Mutations in a minibinder against a YlbF family regulator

The target is a YlbF family regulator: MGVYESTTKLASDIKDSKEYKEFRKYMKVIRSNPNYELTLNNHKKIEMDIRSKKLRGVKLDSKTLKISQDLRKQISANKDLKSYLECEQKFTTMMDKINKILASAVYEDYE

The starting minibinder is: GEAEVNLVFAQSLALQLIDKLIEALAEPNPKERKRLAEKYVRIYQRQVGALAKAVIALANQNPDKGGGELLKKDVQDVVDEVDNYGAAVLDALN

Modelled complex:
Amino acid sequence: MGVYESTTKLASDIKDSKEYKEFRKYMKVIRSNPNYELTLNNHKKIEMDIRSKKLRGVKLDSKTLKISQDLRKQISANKDLKSYLECEQKFTTMMDKINKILASAVYEDYE
Amino acid sequence: GEAEVNLVFAQSLALQLIDKLIEALAEPNPKERKRLAEKYVRIYQRQVGALAKAVIALANQNPDKGGGELLKKDVQDVVDEVDNYGAAVLDALN
């Protein structure tokens, strides 16, 4: 019964991890402040826009780059926003590592 | 809560797909390039789809507060983005 029980144990270990707990903590901080949510949503949108243009081979214009730079400055100047993004990155990094292990076990050419 | 965690991870997977498709497009062999792009699109669509179902189910279990409708919209946007990135690349490779 190892696969199902091991997977259940993994899910429990994820929820017990420092990465998960700290991410949940700062998620609550962000959700309590509509200005924080707006800034983070705009940051996410511009970062997706930049990556989409790179994928399509479209050059980045100076307006897009300036918006991105201004949002990064706002985030760096705010301890709560900075801490949230740091926690988010640590959590998603952990999940990406787990996902790659699981995917490579199922999909031979995943990597 | 738990629904938001799943949403953030789905968004991370969408970003990862973009990076994987950029990598696939760098493959010089046209048949291998198409094979890699199709593989990555299929893998990430499945994973994002599973997370989207989890977000929708969790949001439906807690319909008060109004945040559930935004979560469902946000994760549907992620699904649509993954589908759009995949379709655009695979069309360009045909």
């Amino acid at each position: 019964m190892g696969v199902y029980e091991s997977t259940t144990k993994l899910a429990s270990d994820i929820k017990d991890s420092k990465e998960y707990k700290e991410f949940r903590k700062y998620m609550k901080v962000i959700r309590s402040n509509p200005n924080y949510e707006l800034t983070l949503n705009n940051h996410k949108k511009i970062e997706m826009d930049i990556r989409s243009k790179k994928l399509r081979g479209v050059k980045l214009d100076s307006k897009t780059l300036k918006i991105s730079q201004d949002l990064r400055k706002q985030i760096s100047a705010n301890k709560d926003l900075k801490s949230y993004l740091e926690c988010e990155q640590k959590f998603t990094t952990m999940m990406d590592k787990i996902n790659k292990i699981l995917a490579s076990a199922v999909y031979e050419d995943y990597e | 809560g738990e629904a938001e965690v799943n949403l953030v991870f789905a968004q991370s997977l969408a970003l990862q797909l973009i990076d994987k498709l950029i990598e696939a497009l760098a493959e010089p062999n046209p048949k291998e390039r198409k094979r890699l792009a199709e593989k990555y699109v299929r893998i990430y669509q499945r994973q994002v789809g599973a997370l989207a179902k989890a977000v929708i189910a969790l949001a439906n279990q807690n319909p008060d507060k109004g945040g559930g409708e935004l979560l469902k919209k946000d994760v549907q946007d992620v699904v649509d983005e993954v589908d759009n990135y995949g379709a655009a690349v695979l069309d360009a490779l045909n």

All structures and outcomes here come from computational prediction, not from measurement at the bench.

1. What happens when E4D shortens an acidic side chain in the binder's first helix? Result: Predicted binding is essentially unchanged. E4 lies against target M27 and R31, while D4 stays against M27 and forms a salt bridge with R31. Elsewhere, binder R35 loses its salt bridge to target D109. The starting design remains the current lead.

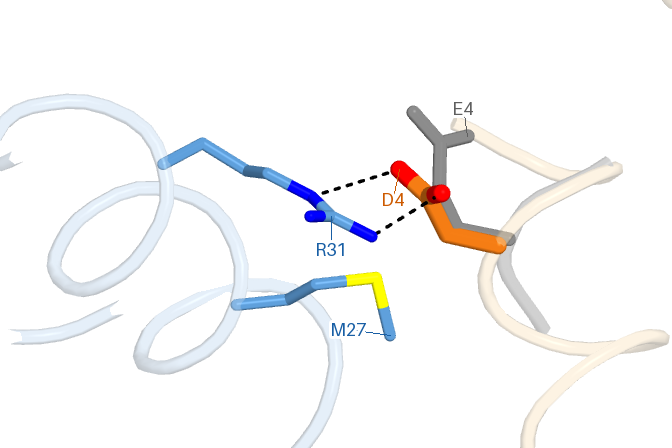
E4D beside target M27 and R31, with the old side chain in gray, the new one in orange and target residues in blue. These views use one predicted model apiece and draw its polar contacts as dashes; some don't hold up in repeat predictions, and the text doesn't count them.

2. How does the binder fare with G1D+I43K+R46K? Result: The combination is predicted to be harmless, but brings no gain and is not kept. At the binder's tip, D1 gains a salt bridge to target R24. In helix 2, the lysines give up the packing of I43 against target Y107 and Y110 and the hydrogen bond from R46 to Y107. Either gains and losses cancel, or these contacts matter little.

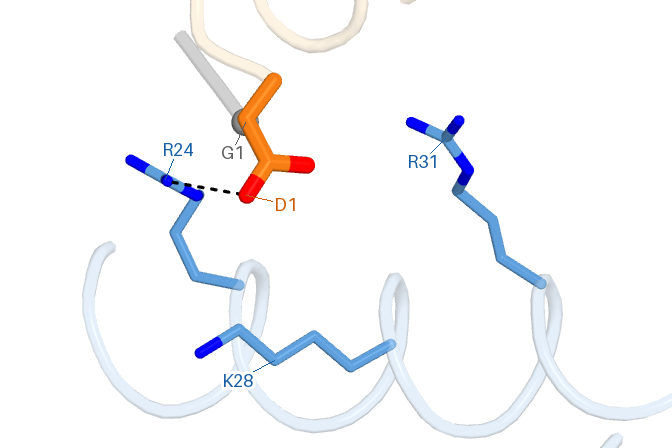
G1D with target R24, K28 and R31.

3. Does E2D, near the start of helix 1, make a difference? Result: Predicted binding stays about level. The shorter acid switches its salt bridge from target K15 to R24, and binder I43 slips off target Y107. One positive partner seems to serve as well as the other, and the current lead stands.

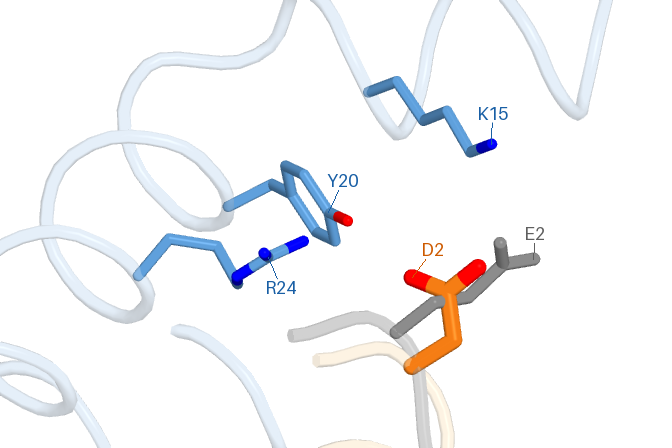
E2D with target K15, Y20 and R24.

4. What follows from F9I+D19K+I22Y, all in helix 1? Result: Predicted binding is greatly reduced, and the candidate is dropped. In the current lead, F9 rests on target M95 and N99, D19 grazes target R51, and I22 meets target K54 and L55. The candidate cannot be placed reliably, so its contacts are unknown. Repulsion between K19 and target R51 is plausible, as is a poorer fit at either hydrophobic position.

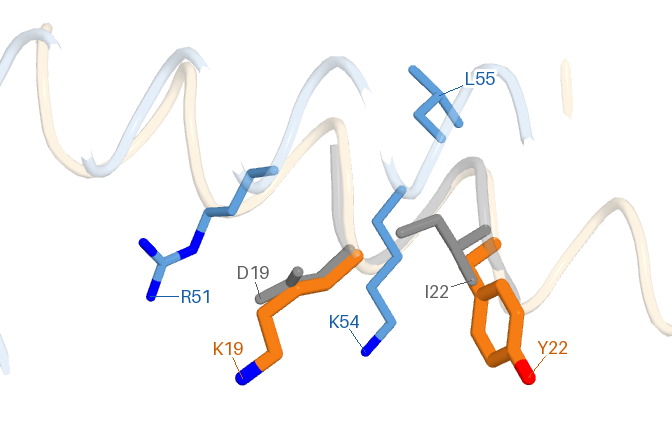
I22Y and D19K, overlaid on the current lead's pose, with target R51, K54 and L55.

5. What about Q16R+Y85M+V89H, spanning helices 1 and 3? Result: This set is computed to be neutral and is not carried forward. R16 trades a hydrogen bond to target D96 for a place near the like-charged target K100. M85 loses the tyrosine's contacts with target M48 and L55, while H89 still touches L55. These contacts look poorer and do not explain the even outcome.

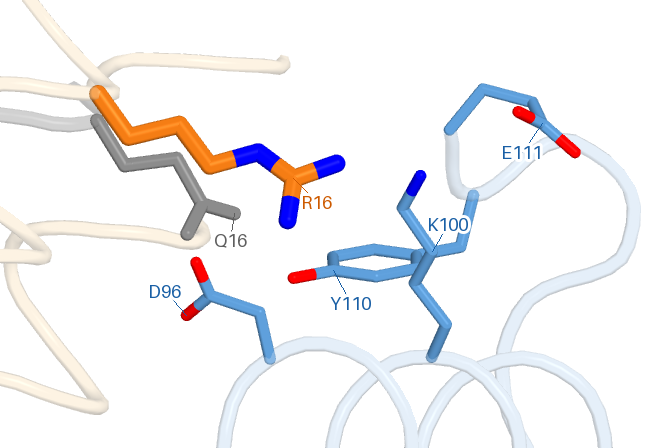
Q16R with target D96, K100, Y110 and E111.

6. How does Y40L, in helix 2, affect the design? Result: It is predicted to be very harmful and is set aside. Y40 only brushes target E111, yet with leucine there is no dependable model of the complex. Direct contacts cannot account for that. The tyrosine may instead support the binder's own helical bundle.

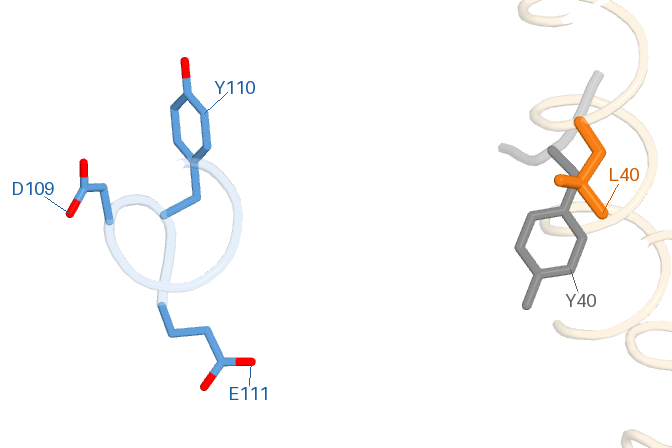
Y40L with target D109, Y110 and E111.

7. Where does L21I+I22K+V89Y take the design? Result: The trio is computed to be strongly unfavorable, so the current lead holds. All three original side chains gather around target L55, and I22 also meets target K54. No trustworthy placement emerges for the candidate. Added charge, bulk or altered branching could disturb this hydrophobic cluster, but the effects cannot be separated.

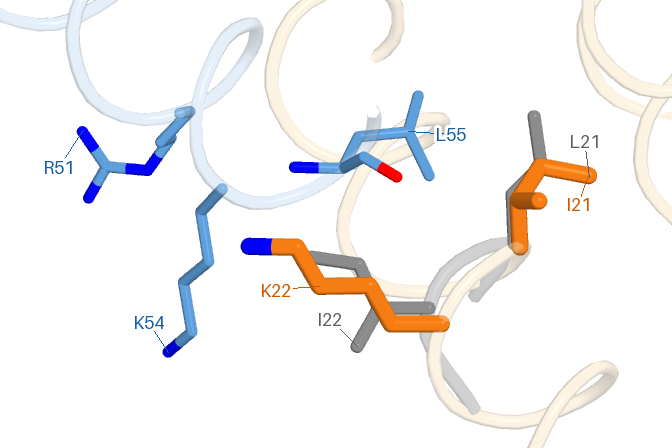
I22K and L21I, superimposed on the current lead's pose, with target R51, K54 and L55.

8. What does S12N do in the middle of helix 1? Result: Predicted binding is improved, and this candidate becomes the current lead. S12 sits against target T92, whereas N12 makes a hydrogen bond to target E88. Binder I18 also gains contact with target M48, though binder R35 loses its salt bridge to target D109. The longer amide probably reaches polar partners more easily than serine does.

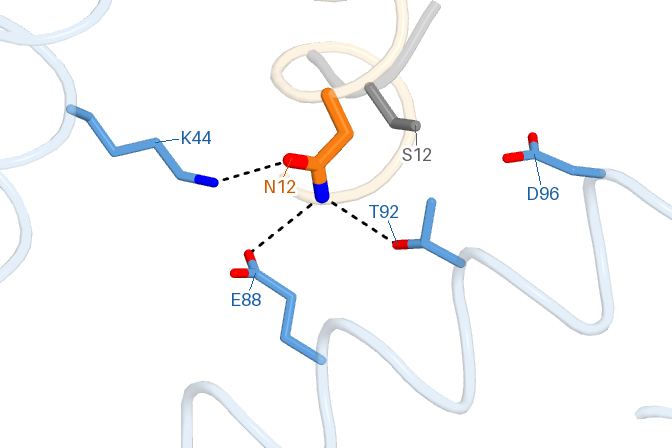
S12N with target K44, E88, T92 and D96.

9. With N12 in place, what comes of L15F+I22A+Y85L? Result: Predicted binding is greatly improved, and all three mutations join the current lead. F15 keeps the leucine's contacts with target M48 and R51 and adds K44 and E47. A22 largely withdraws from target K54 and L55, while position 85 moves from target M48 and S52 to S52 and R56. Binder Q11 and N12 gain hydrogen bonds to target N41 and D96, respectively. A broad ring plausibly suits the methionine and the carbon stems of its charged neighbours, although F15 is not tested alone.

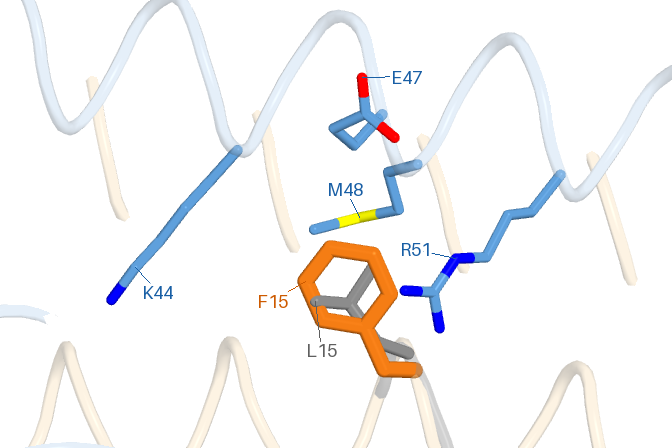
L15F with target K44, E47, M48 and R51.

10. How does the complex respond to F15M+D74E+L85P? Result: These mutations are predicted to be very harmful and are discarded. M15 loses target E47, E74 loses the aspartate's hydrogen bond to target N41, and P85 leaves target S52 and R56, only skimming L55. The binder also shifts on the target. Proline may distort helix 3, since it cannot donate a backbone hydrogen bond, but the other losses could contribute.

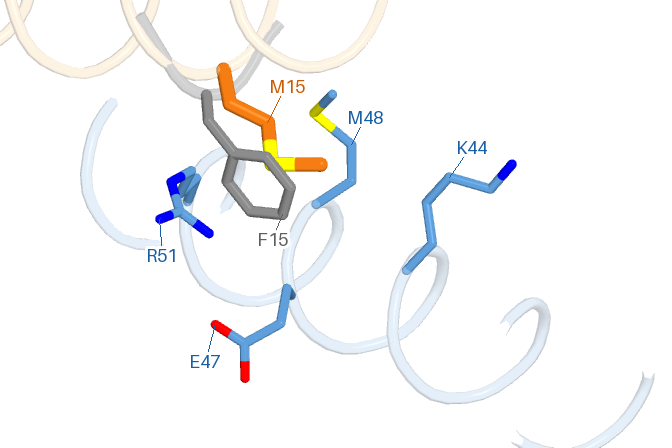
F15M with target K44, E47, M48 and R51.

11. What is the effect of E4V+Q11S+N12F along helix 1? Result: Predicted binding is reduced, and the current lead stays. V4 still touches target M27 and R31 but cannot form a salt bridge. S11 loses the glutamine's hydrogen bonds to target N41 and K44, and F12 covers target T92 and D96 without the hydrogen bond to D96. Together, these changes suggest that this stretch favors polar partners over packing alone.

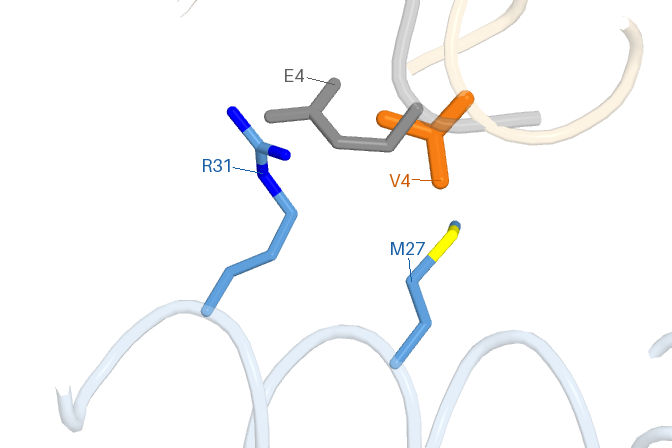
E4V with target M27 and R31.

12. Does adding a positive charge to helix 2 with Q47K matter? Result: The mutation is predicted to be harmless, with no gain to displace the current lead. Q47 has no stable target partner in this design, and K47 only just reaches target E111, probably too loosely for the opposite charges to help.

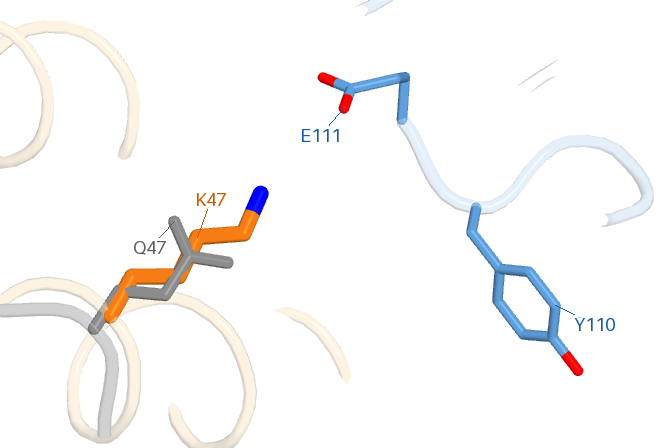
Q47K with target Y110 and E111.

13. What do the loop mutations G1D+E27D+N62D bring? Result: They leave predicted binding about the same and are not adopted. D1 again pairs with target R24, while binder positions 27 and 62 make no lasting contact before or after. A salt bridge at a flexible chain end may be worth little, because water competes for both charges.

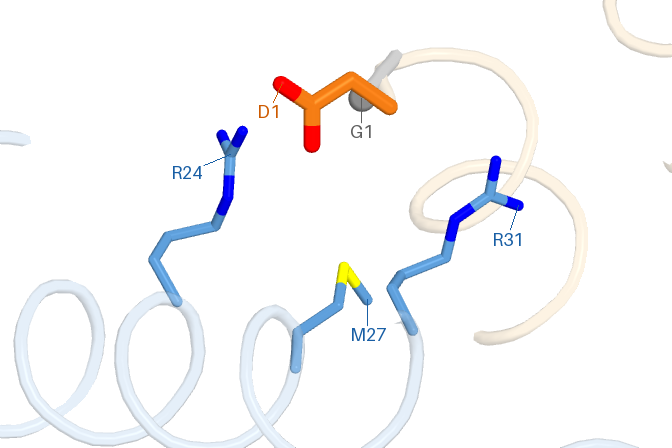
G1D with target R24, M27 and R31.

14. How does F15Y+I18G+L25P play out in helix 1? Result: It is computed to be highly unfavorable and goes no further. In the current lead, F15 lies across target K44, E47, M48 and R51, I18 meets target R51, and L25 meets target L55. The candidate's position is too uncertain for its contacts to be read. Glycine and proline both tend to destabilize helices, so the outcome says little about tyrosine itself.

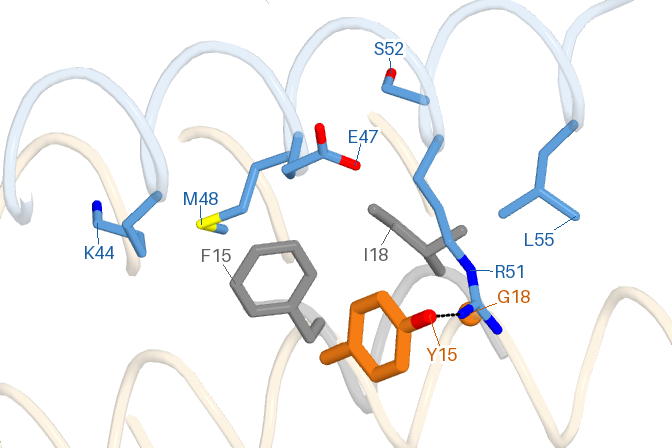
F15Y and I18G with target K44, E47, M48, R51, S52 and L55.

15. What if V89E places an acid in helix 3, near target R56? Result: Predicted binding is reduced, so valine stays. V89 lightly touches target L55 and R56, and E89 packs more closely against both without forming a salt bridge. The likely cost is holding an unpaired charge against a leucine.

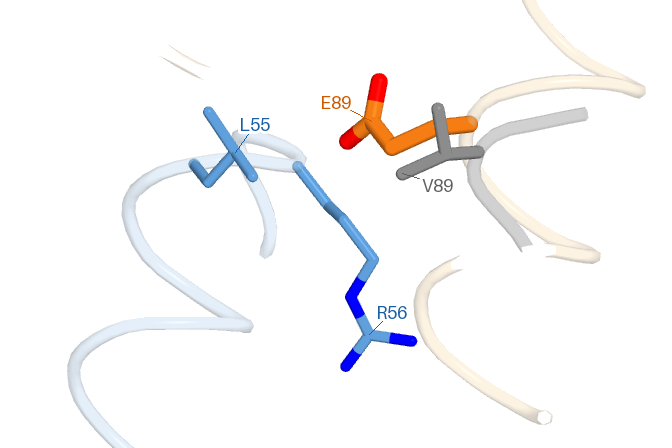
V89E with target L55 and R56.

16. How does Q47K+D74R+E81F compare with the current lead? Result: The set is predicted to be helpful and becomes the current lead. In helix 3, R74 exchanges a hydrogen bond to target N41 for a salt bridge to target E37, while still touching N41. F81 removes a negative charge near target D49 and lies against target M48 and S52. K47 has no steady partner and is neutral alone, so the gain probably comes from R74, F81 or both.

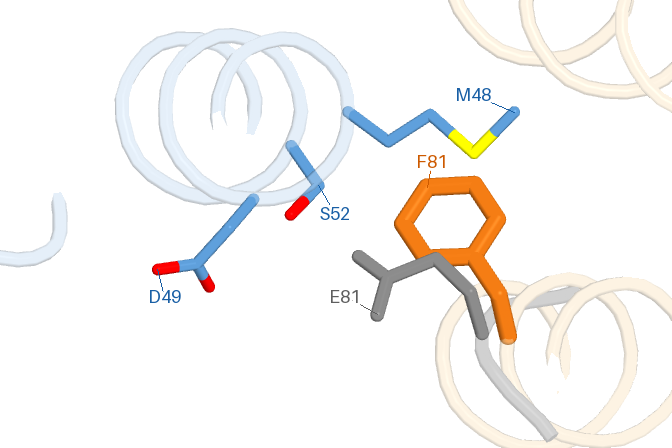
E81F with target M48, D49 and S52.

17. What does E4D do in this new setting? Result: Predicted binding is again unchanged, and E4 is retained. Both acids rest against target M27 and R31. D4 adds a salt bridge to R31 without evident benefit, suggesting that either length fits.

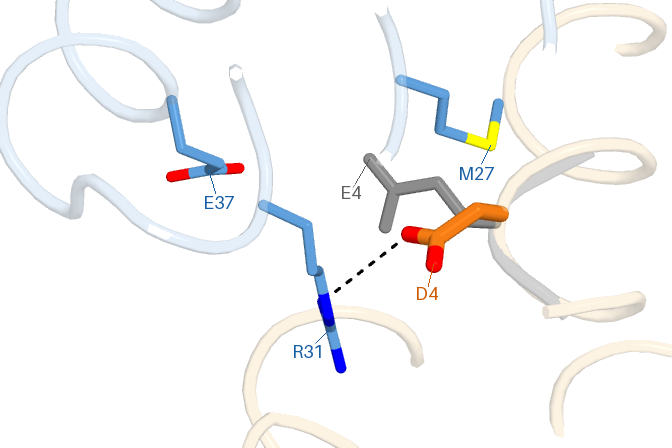
E4D with target M27, R31 and E37.

18. What happens with N12L+L21V+F81Y? Result: The combination is computed to be unfavorable and is not kept. L12 touches target T92 but loses the hydrogen bond to target D96, and V21 still meets target L55. Y81 keeps the ring's packing and adds a hydrogen bond to the backbone of target M48. Meanwhile, target K44 loses its hydrogen bond with binder Q11 and its contact with binder F15. The losses along helix 1 may outweigh the new bond.

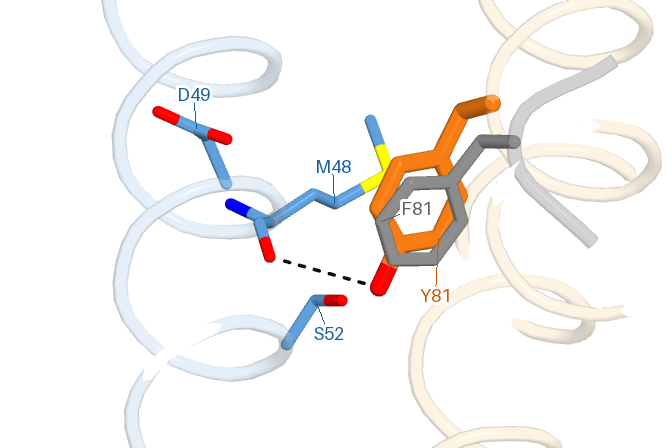
F81Y with target M48, D49 and S52.

The best design overall is candidate 16, which carries S12N+L15F+I22A+Q47K+D74R+E81F+Y85L and is predicted to bind far better than the start: GEAEVNLVFAQNLAFQLIDKLAEALAEPNPKERKRLAEKYVRIYQRKVGALAKAVIALANQNPDKGGGELLKKRVQDVVDFVDNLGAAVLDALN

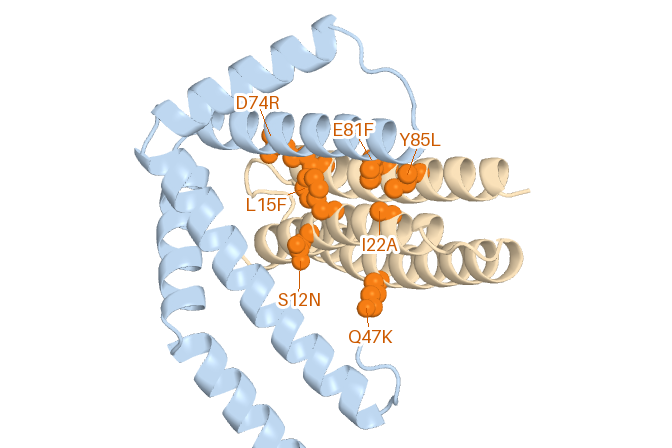
The final complex, with the target in pale blue, the binder in pale orange and side chains that differ from the start as orange spheres.

What, then, does this target want from a binder? The predictions favor an interface carried by helices 1 and 3. On helix 1, they favor an acid of either length at position 4, beside target R31, and hydrophobic V5, V8 and F9 against target F23, M27, F91 and M95. Amides at positions 11 and 12 supply hydrogen bonds to target K44 and D96, and N12 is the one gain shown by a single mutation. Further along, the favored design sets aromatic F15 against target M48 and R51, I18 against R51, and L21 and L25 against target L55.

On helix 3, the predictions favor positive R74 near target E37, aromatic F81 over target M48 and S52, and L85 against target R56, though these, like F15, are supported only in combination. They argue against an acid at binder position 89 and against replacing Y40 with leucine, however slight its target contact. With less certainty, they also discourage stripping the amides from positions 11 and 12 and putting proline or glycine into the contact helices.